Researcher: The target is the CUB domain of mouse Kremen protein 2: CQGNWSAPQGVIYSPDFPDEYGPDRNCSWVLGQLGAVLELTFRLFELADSRDRLELRDVSSGNLLRAFDGAHPPPPGPLRLRTAALLLTFRSDARGHAQGFALTYRGL

The starting nanobody, numbered sequentially along its chain, is: EVQLLESGGGEVQPGGSLRLSCAASGFTVSTILQSWYRQAPGKQREWVSTIVGSGLTLYAESVKGRFTISRDNAKNTLYLQMSSLRAEDTAVYYCATRLEIRRGGRDYSEMYWGQGTLVTVKP

In silico complex, binder last:
Amino acid sequence: CQGNWSAPQGVIYSPDFPDEYGPDRNCSWVLGQLGAVLELTFRLFELADSRDRLELRDVSSGNLLRAFDGAHPPPPGPLRLRTAALLLTFRSDARGHAQGFALTYRGL
Amino acid sequence: EVQLLESGGGEVQPGGSLRLSCAASGFTVSTILQSWYRQAPGKQREWVSTIVGSGLTLYAESVKGRFTISRDNAKNTLYLQMSSLRAEDTAVYYCATRLEIRRGGRDYSEMYWGQGTLVTVKP
């Protein structure tokens, strides 16, 4: 579960979607070179607990922009990130399984 | 303690090639990303290239097609192969690694930097 996505818009799914993600997953996606702002919208976000986590990180600075887990889900509506290239990292622990997430993105 | 040591810099003619190395030591935590940056005299440090933990690579537009980032996990060494070098590539090149750190029972990440290696492309 990894990929480098250069299209100006698209959809990212958790592993095995629409089936539940399983334990001990370590996935990464790079959304690269899309302009100065990237807009994400979570269509579904259901992680099992706080130990299953999705991190959003700006590649060029390495800084963590946002992090979400089962206890701290993303807000409804579009999320705008000031980044030209975004690293998404999803990890689940030994007991992690849930529906997961689906998000759409577009470069602005 | 985490240490990053760059090497491989030097003088080269335009159109030439160099391979930079960044030997890493002191890691007791996982690597999130590894990157090269450069700073030309009188300029701000700029991002050059990144390889993420999964192996995916990204490049600044100014170096795409000319530079290749790679890593040898067995040697704990990051590389930057530079080709078709131009005068504007003259800079001190730095490697940097972002690591996951556990402190006080909490997880966070820190960026560690090398001291740099000078690349000079003759006019």
């Amino acid at each position: 579960c990894q990929g480098n996505w250069s299209a100006p818009q698209g959809v990212i799914y958790s592993p095995d979607f629409p089936d539940e993600y399983g334990p001990d997953r370590n996935c990464s996606w790079v959304l690269g070179q899309l302009g100065a702002v990237l807009e994400l919208t979570f269509r579904l976000f259901e992680l099992a607990d706080s130990r299953d986590r999705l991190e959003l990180r700006d590649v060029s600075s390495g800084n963590l922009l946002r992090a979400f887990d089962g206890a701290h889900p993303p807000p409804p509506g579009p999320l705008r990130l000031r980044t030209a290239a975004l690293l998404l990292t999803f990890r689940s622990d030994a007991r992690g399984h849930a529906q997961g997430f689906a998000l759409t993105y577009r470069g602005l | 303690e985490v240490q990053l040591l760059e090497s491989g810099g030097g003088e080269v003619q335009p159109g030439g090639s160099l391979r930079l190395s960044c030997a890493a030591s002191g890691f007791t935590v996982s690597t999130i990303l590894q990157s090269w940056y450069r700073q030309a005299p009188g300029k701000q440090r700029e991002w050059v290239s990144t390889i993420v933990g999964s192996g995916l690579t990204l490049y600044a537009e100014s170096v795409k097609g000319r530079f290749t980032i790679s890593r040898d996990n067995a040697k704990n060494t990051l590389y930057l192969q530079m080709s078709s070098l131009r005068a504007e590539d003259t800079a001190v090149y730095y490697c940097a690694t972002r690591l996951e750190i556990r402190r006080g029972g909490r997880d966070y990440s820190e960026m560690y930097w090398g001291q740099g290696t000078l690349v000079t492309v003759k006019p």

Modeller: Every structure and change in binding here is computed by a model that judges predicted interfaces, and none is measured.

Researcher: What does Glu100Gln + Ser109Asn do in the binder's CDR3?

Modeller: Glu100 forms a salt bridge with target Arg91, though it lies near the like-charged target Glu55, and Ser109 hydrogen-bonds to target Arg57. The variant scores far below the starting design. It has no reliable pose, so disruption of those polar contacts is only a guess, and neither mutation can be blamed alone.

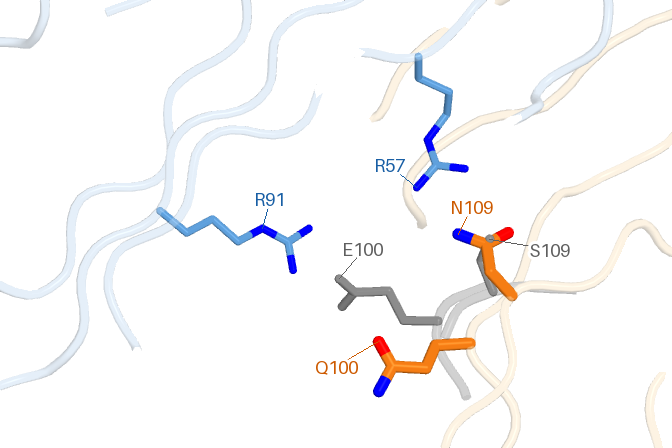
Glu100Gln + Ser109Asn overlaid on the earlier pose, with old side chains gray, new ones orange, and target Arg57 and Arg91 blue. Throughout, dashed lines are the polar contacts of just the one model drawn; the text counts only contacts that most of the models share.

Researcher: What about Val52Met + Arg98Gly?

Modeller: Val52 in CDR2 rests against target Val30 and Leu87. Arg98 in CDR3 touches target Arg57 and Gly62, hydrogen-bonding to the Gly62 backbone and to target Asn63. This pair is predicted to bind worse, and its placement is uncertain. Methionine may crowd the hydrophobic patch, or glycine may give up useful packing.

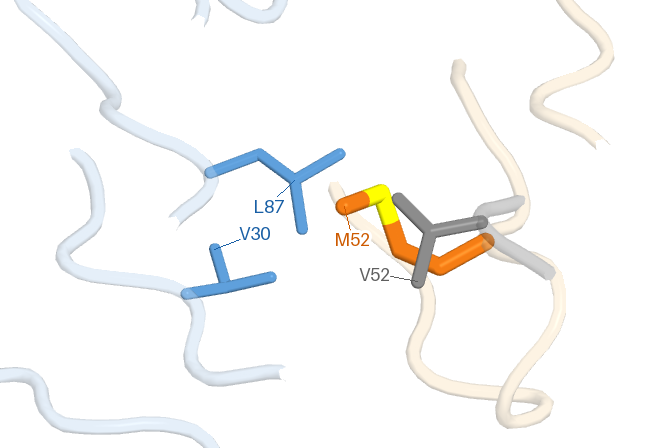
Val52Met overlaid on the earlier pose, beside target Val30 and Leu87.

Researcher: And Leu56Gln + Arg98Tyr?

Modeller: Leu56 in CDR2 lies against target Gly3, Asn4 and Val30, while Arg98 meets target Arg57, Gly62 and Asn63. The variant underperforms the start in silico. Without a dependable pose, I can only suggest that glutamine weakens a nonpolar contact or that the tyrosine ring fits poorly.

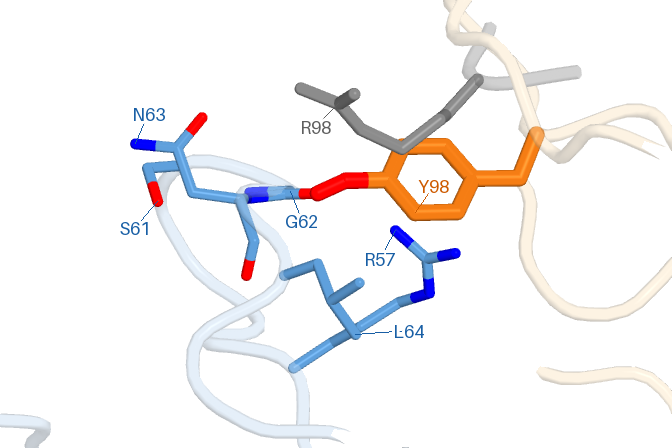
Arg98Tyr with target Arg57, Gly62, Asn63 and their neighbours.

Researcher: How does Val52Asp + Leu56Phe fare?

Modeller: Both original residues touch target Val30, with Val52 also reaching target Leu87. The combination is predicted to be very harmful and yields no trustworthy pose. Burying a charged aspartate against hydrophobic side chains is a plausible cost, although phenylalanine's effect cannot be separated from it.

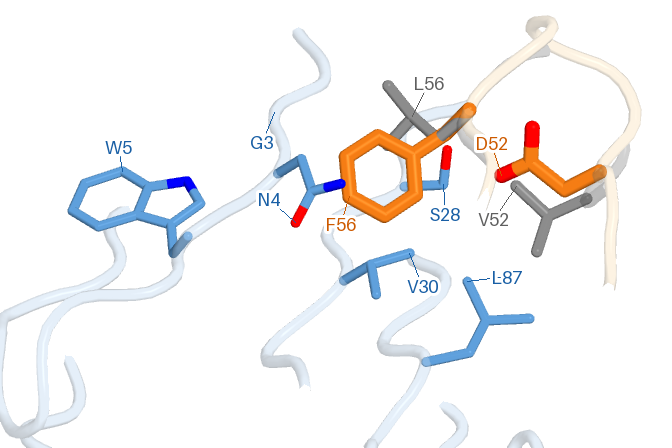
Val52Asp + Leu56Phe overlaid on the earlier pose, near target Gly3, Asn4, Val30 and Leu87.

Researcher: What happens with Ser54His + Arg98Leu?

Modeller: Ser54 in CDR2 touches target Gln2 and hydrogen-bonds to target Ser28. Arg98 makes its hydrogen bonds while holding a positive charge close to target Arg57. This variant outperforms the start in silico and becomes the working design. His54 touches Gln2, and Leu98 lies against Arg57. The old hydrogen bonds are gone, so relief of charge repulsion with packing preserved may explain the gain, though histidine could contribute too.

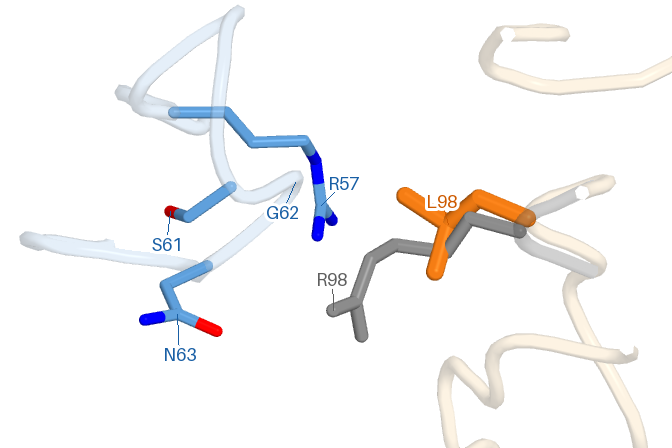
Arg98Leu with target Arg57, Ser61, Gly62 and Asn63.

Researcher: On that background, what does Val52Leu + Leu58Tyr do?

Modeller: Val52 contacts target Val30 and Leu87, and Leu58, also in CDR2, contacts target Val30, Gln33 and Val59. The variant scores far below the working design and cannot be placed with confidence. Both side chains grow, so they may overfill a closely fitted patch.

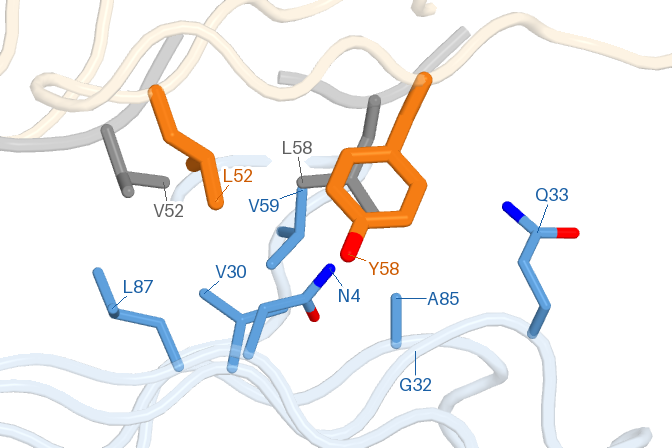
Val52Leu + Leu58Tyr near target Val30, Gln33, Val59 and Leu87.

Researcher: And Val29Ser, in CDR1?

Modeller: Val29 makes no consistent contact with the target. The mutation is predicted to be helpful and joins the working design. Ser29 has no lasting contact either, so the interface contacts do not explain the gain.

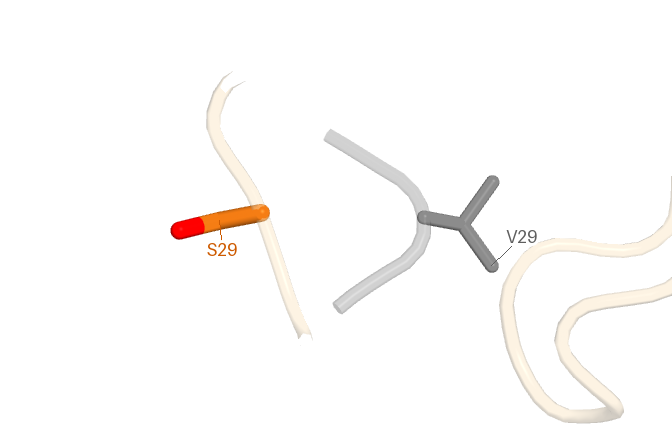
Val29Ser with the old binder overlaid on the new pose and no target residue near enough to draw.

Researcher: What does Leu58Ser do?

Modeller: In the working design, Leu58 sits against target Val30. With serine, the nanobody is predicted to bind much worse. Ser58 only grazes target Val30, Val59 and Ala85. Binder Thr57 gains a backbone hydrogen bond to target Asn4, but binder Leu56 loses contact with Asn4, and binder Tyr59 loses its backbone bond to target Gln33. Leucine's nonpolar bulk probably helps seat this whole stretch.

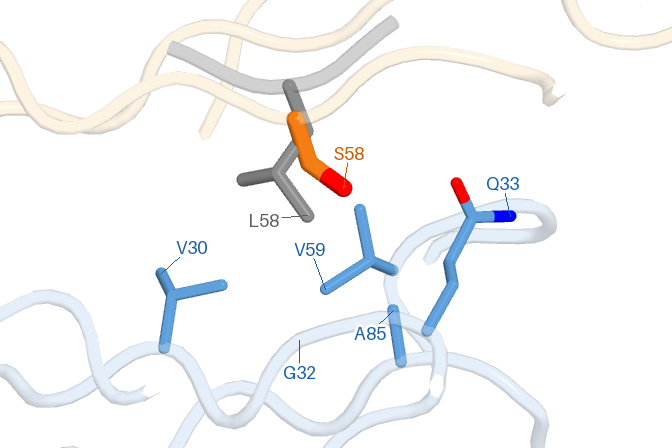
Leu58Ser with target Val30, Gln33, Val59 and Ala85.

Researcher: How about Ile32Val + Leu98Phe?

Modeller: Ile32 in CDR1 and Leu98 both lean on target Arg57, and Leu98 also meets target Gly62. The pair is far inferior by the score. Phe98 keeps only Arg57, while Val32 leaves it and merely brushes target Leu87 and Thr89. Binder Val52 loses Leu87, and binder His54 loses a hydrogen bond to target Ser28 present in the working design. Reshaping the packing around Arg57 may therefore unsettle CDR2 as well.

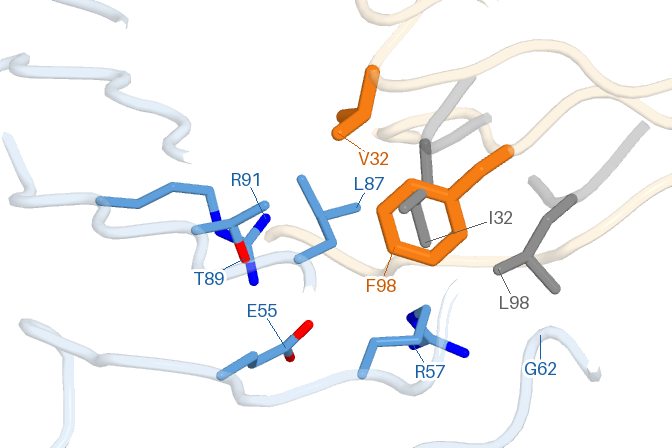
Ile32Val + Leu98Phe near target Arg57, Gly62, Leu87 and Thr89.

Researcher: What is the prediction for Leu58Gly?

Modeller: Leu58 supplies packing against target Val30. Glycine underperforms heavily in silico, with no credible pose. Removing the side chain presumably sacrifices that contact and may loosen the backbone.

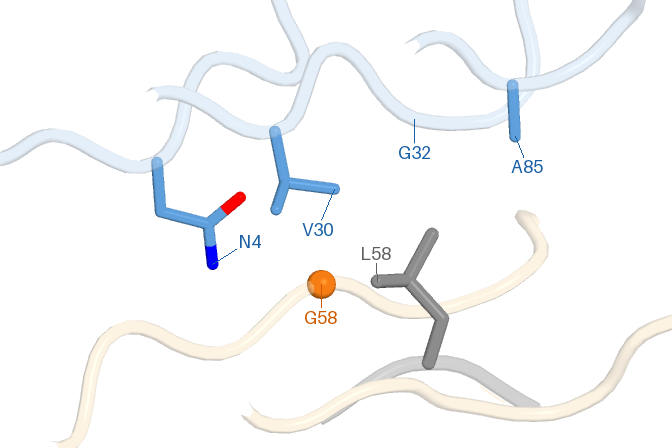
Leu58Gly with target Asn4, Val30, Gly32 and Ala85.

Researcher: And Leu56Tyr + Glu100Gln?

Modeller: Leu56 covers target Gly3, Asn4 and Val30, and Glu100 has its salt bridge to target Arg91. This variant scores far above the working design, so both mutations are carried forward. Tyr56 lies against Asn4 and Val30, and Gln100 hydrogen-bonds to Arg91. Binder His54 gains a hydrogen bond to Asn4 and contact with target Trp29. Binder Leu58 now reaches target Gln33, which loses a hydrogen bond from binder Lys64.

The ring may settle CDR2 against the target's strands, while glutamine may hold Arg91 without bringing a negative charge near target Glu55. Neither mutation is isolated, but the earlier result with Ser109Asn evidently does not rule out Gln100.

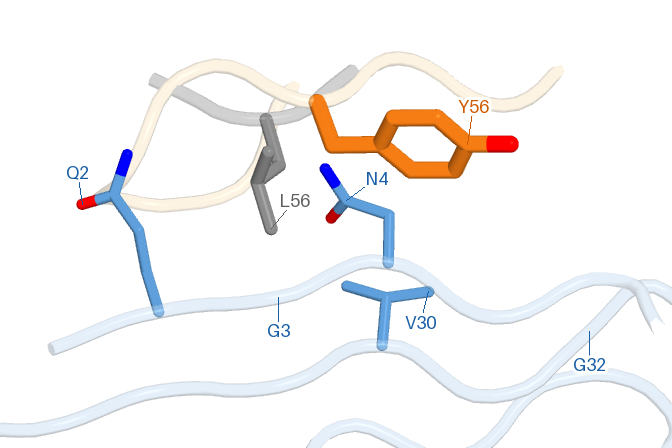
Leu56Tyr with target Gln2, Gly3, Asn4 and Val30.

Researcher: What happens with Leu58Asn?

Modeller: Leu58 now touches target Val30 and Gln33. The mutation is predicted to be strongly harmful. Asn58 makes only glancing contact with target Val59 and Ala85, and binder Tyr59 loses its backbone bond to Gln33. New contacts elsewhere, including hydrogen bonds from binder Trp47 and Thr50 to the target's Ser60 backbone, do not compensate. Asparagine is fairly close to leucine in size, which suggests that hydrophobic character matters here.

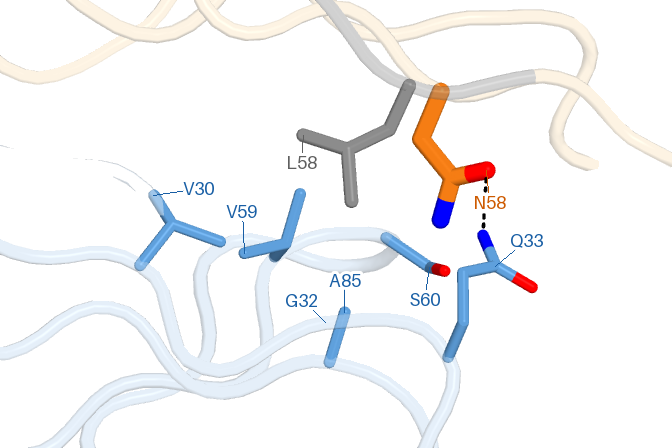
Leu58Asn with target Val30, Gln33, Val59, Ser60 and Ala85.

Researcher: What about its CDR2 neighbour, Tyr59Lys?

Modeller: Tyr59 hydrogen-bonds to target Gln33 through its backbone. The change is predicted to be harmless, scoring about level, and the working design keeps tyrosine. Lys59 makes the same bond, and binder Leu58 adds contact with target Val59. The swap is probably tolerated because the bond does not use the side chain.

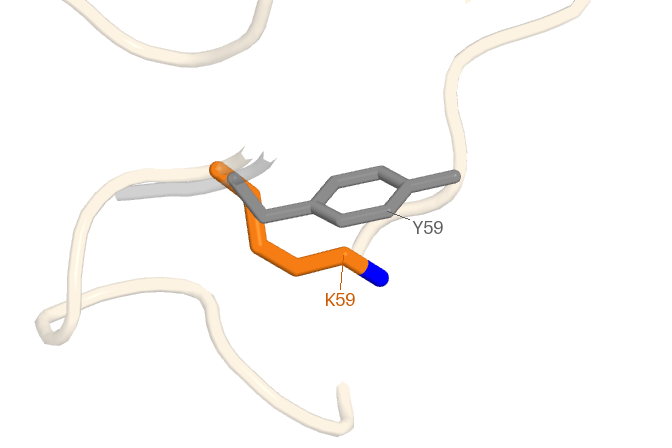
Tyr59Lys, with no target residue close enough to show.

Researcher: How does Leu98Trp fare?

Modeller: Leu98 fits against target Arg57 and Gly62. Tryptophan scores far below it. Trp98 touches Gly62 and target Asn63 but leaves Arg57, and binder His54 loses target Trp29. Hydrogen bonds appear from binder Tyr37 to the target's Ser61 backbone and from binder Lys64 to target Gln33. Even so, the ring seems too large to take leucine's place beside Arg57, consistent with the paired variants carrying tyrosine or phenylalanine here.

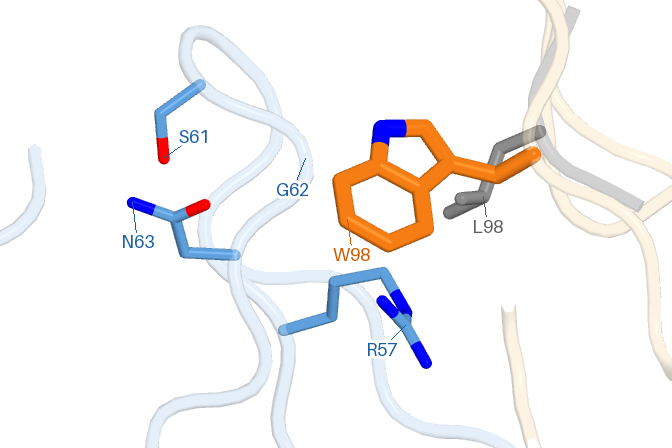
Leu98Trp with target Arg57, Ser61, Gly62 and Asn63.

Researcher: And His54Ser + Tyr56Val?

Modeller: His54 touches target Gln2, Ser28 and Trp29 and hydrogen-bonds to target Asn4 and Ser28. Tyr56 rests on target Asn4 and Val30. The variant is predicted to bind worse. Ser54 retains only Gln2, while Val56 keeps tyrosine's partners with a smaller surface. Losing histidine's network is a likely cost, though either mutation could matter.

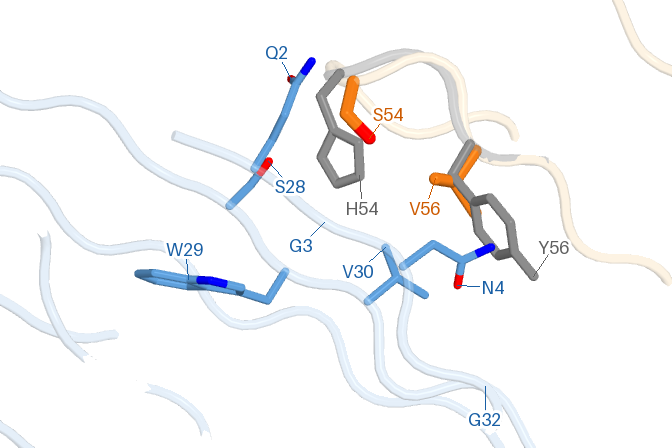
His54Ser + Tyr56Val near target Gln2, Asn4, Ser28, Trp29 and Val30.

Researcher: What does Thr50Tyr + Val52Trp do?

Modeller: Thr50 in CDR2 touches target Val59, and Val52 sits on target Val30 and Leu87. The pair is far inferior by the score. The nanobody shifts, with Tyr50 covering Val30, Val59 and Leu87, and Trp52 meeting target Gln2, Ser28 and Val30 and hydrogen-bonding to Ser28. Binder Ile32 loses target Arg57, while binder Tyr37 and Trp47 move from target Ser60 to Val59. The large rings appear to make their contacts by pushing the binder out of position.

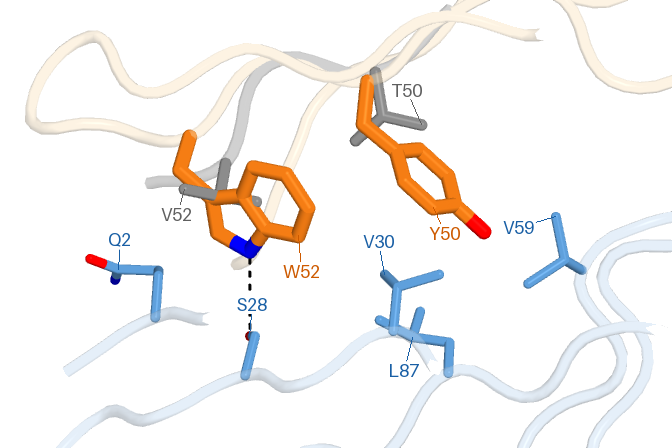
Thr50Tyr + Val52Trp with the old binder overlaid on the new pose, near target Gln2, Ser28, Val30, Val59 and Leu87.

Researcher: Which design ranks highest overall?

Modeller: The one carrying Val29Ser + Ser54His + Leu56Tyr + Arg98Leu + Glu100Gln. It is predicted to bind far better than the start, and its interface is modelled with confidence. Its sequence is: EVQLLESGGGEVQPGGSLRLSCAASGFTSSTILQSWYRQAPGKQREWVSTIVGHGYTLYAESVKGRFTISRDNAKNTLYLQMSSLRAEDTAVYYCATLLQIRRGGRDYSEMYWGQGTLVTVKP

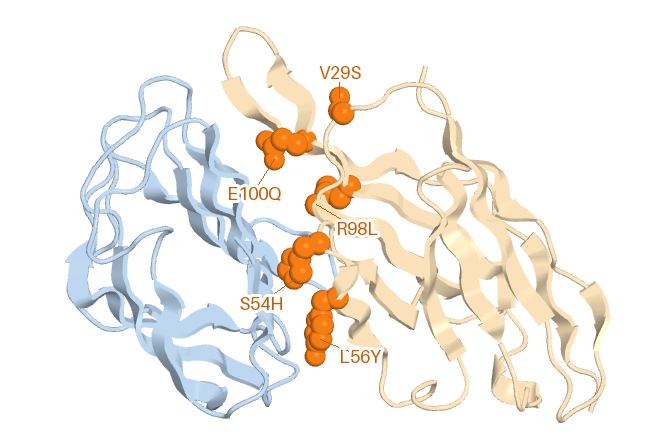
The final complex, with the target pale blue, the binder pale orange and side chains that differ from the start as orange spheres.

Researcher: What does this target want from a binder?

Modeller: The predictions favor closely fitted hydrophobic side chains around target Val30 and Leu87. Binder Leu58 has the clearest support, since serine, glycine and asparagine each score far below it. Compact Val52 also appears to suit this patch, although its replacements all come with another mutation. Beside it, the favored combination is His54, which both packs and hydrogen-bonds, and aromatic Tyr56 over target Asn4 and Val30.

Around target Arg57, the predictions favor medium-sized aliphatic residues, binder Ile32 and Leu98, with a hydrogen bond from binder Ser109. A neutral binder Gln100 can serve target Arg91. Framework residues Tyr37 and Trp47, with binder Thr50, hold the target loop at Val59 and Ser60, while binder position 59 contributes through its backbone and tolerates lysine.

They argue against small or polar residues at binder position 58, large rings at 98, and probably positive charge beside target Arg57. Less certainly, they disfavor charge at binder position 52 and extra bulk at 50 and 52, even where that bulk makes new contacts.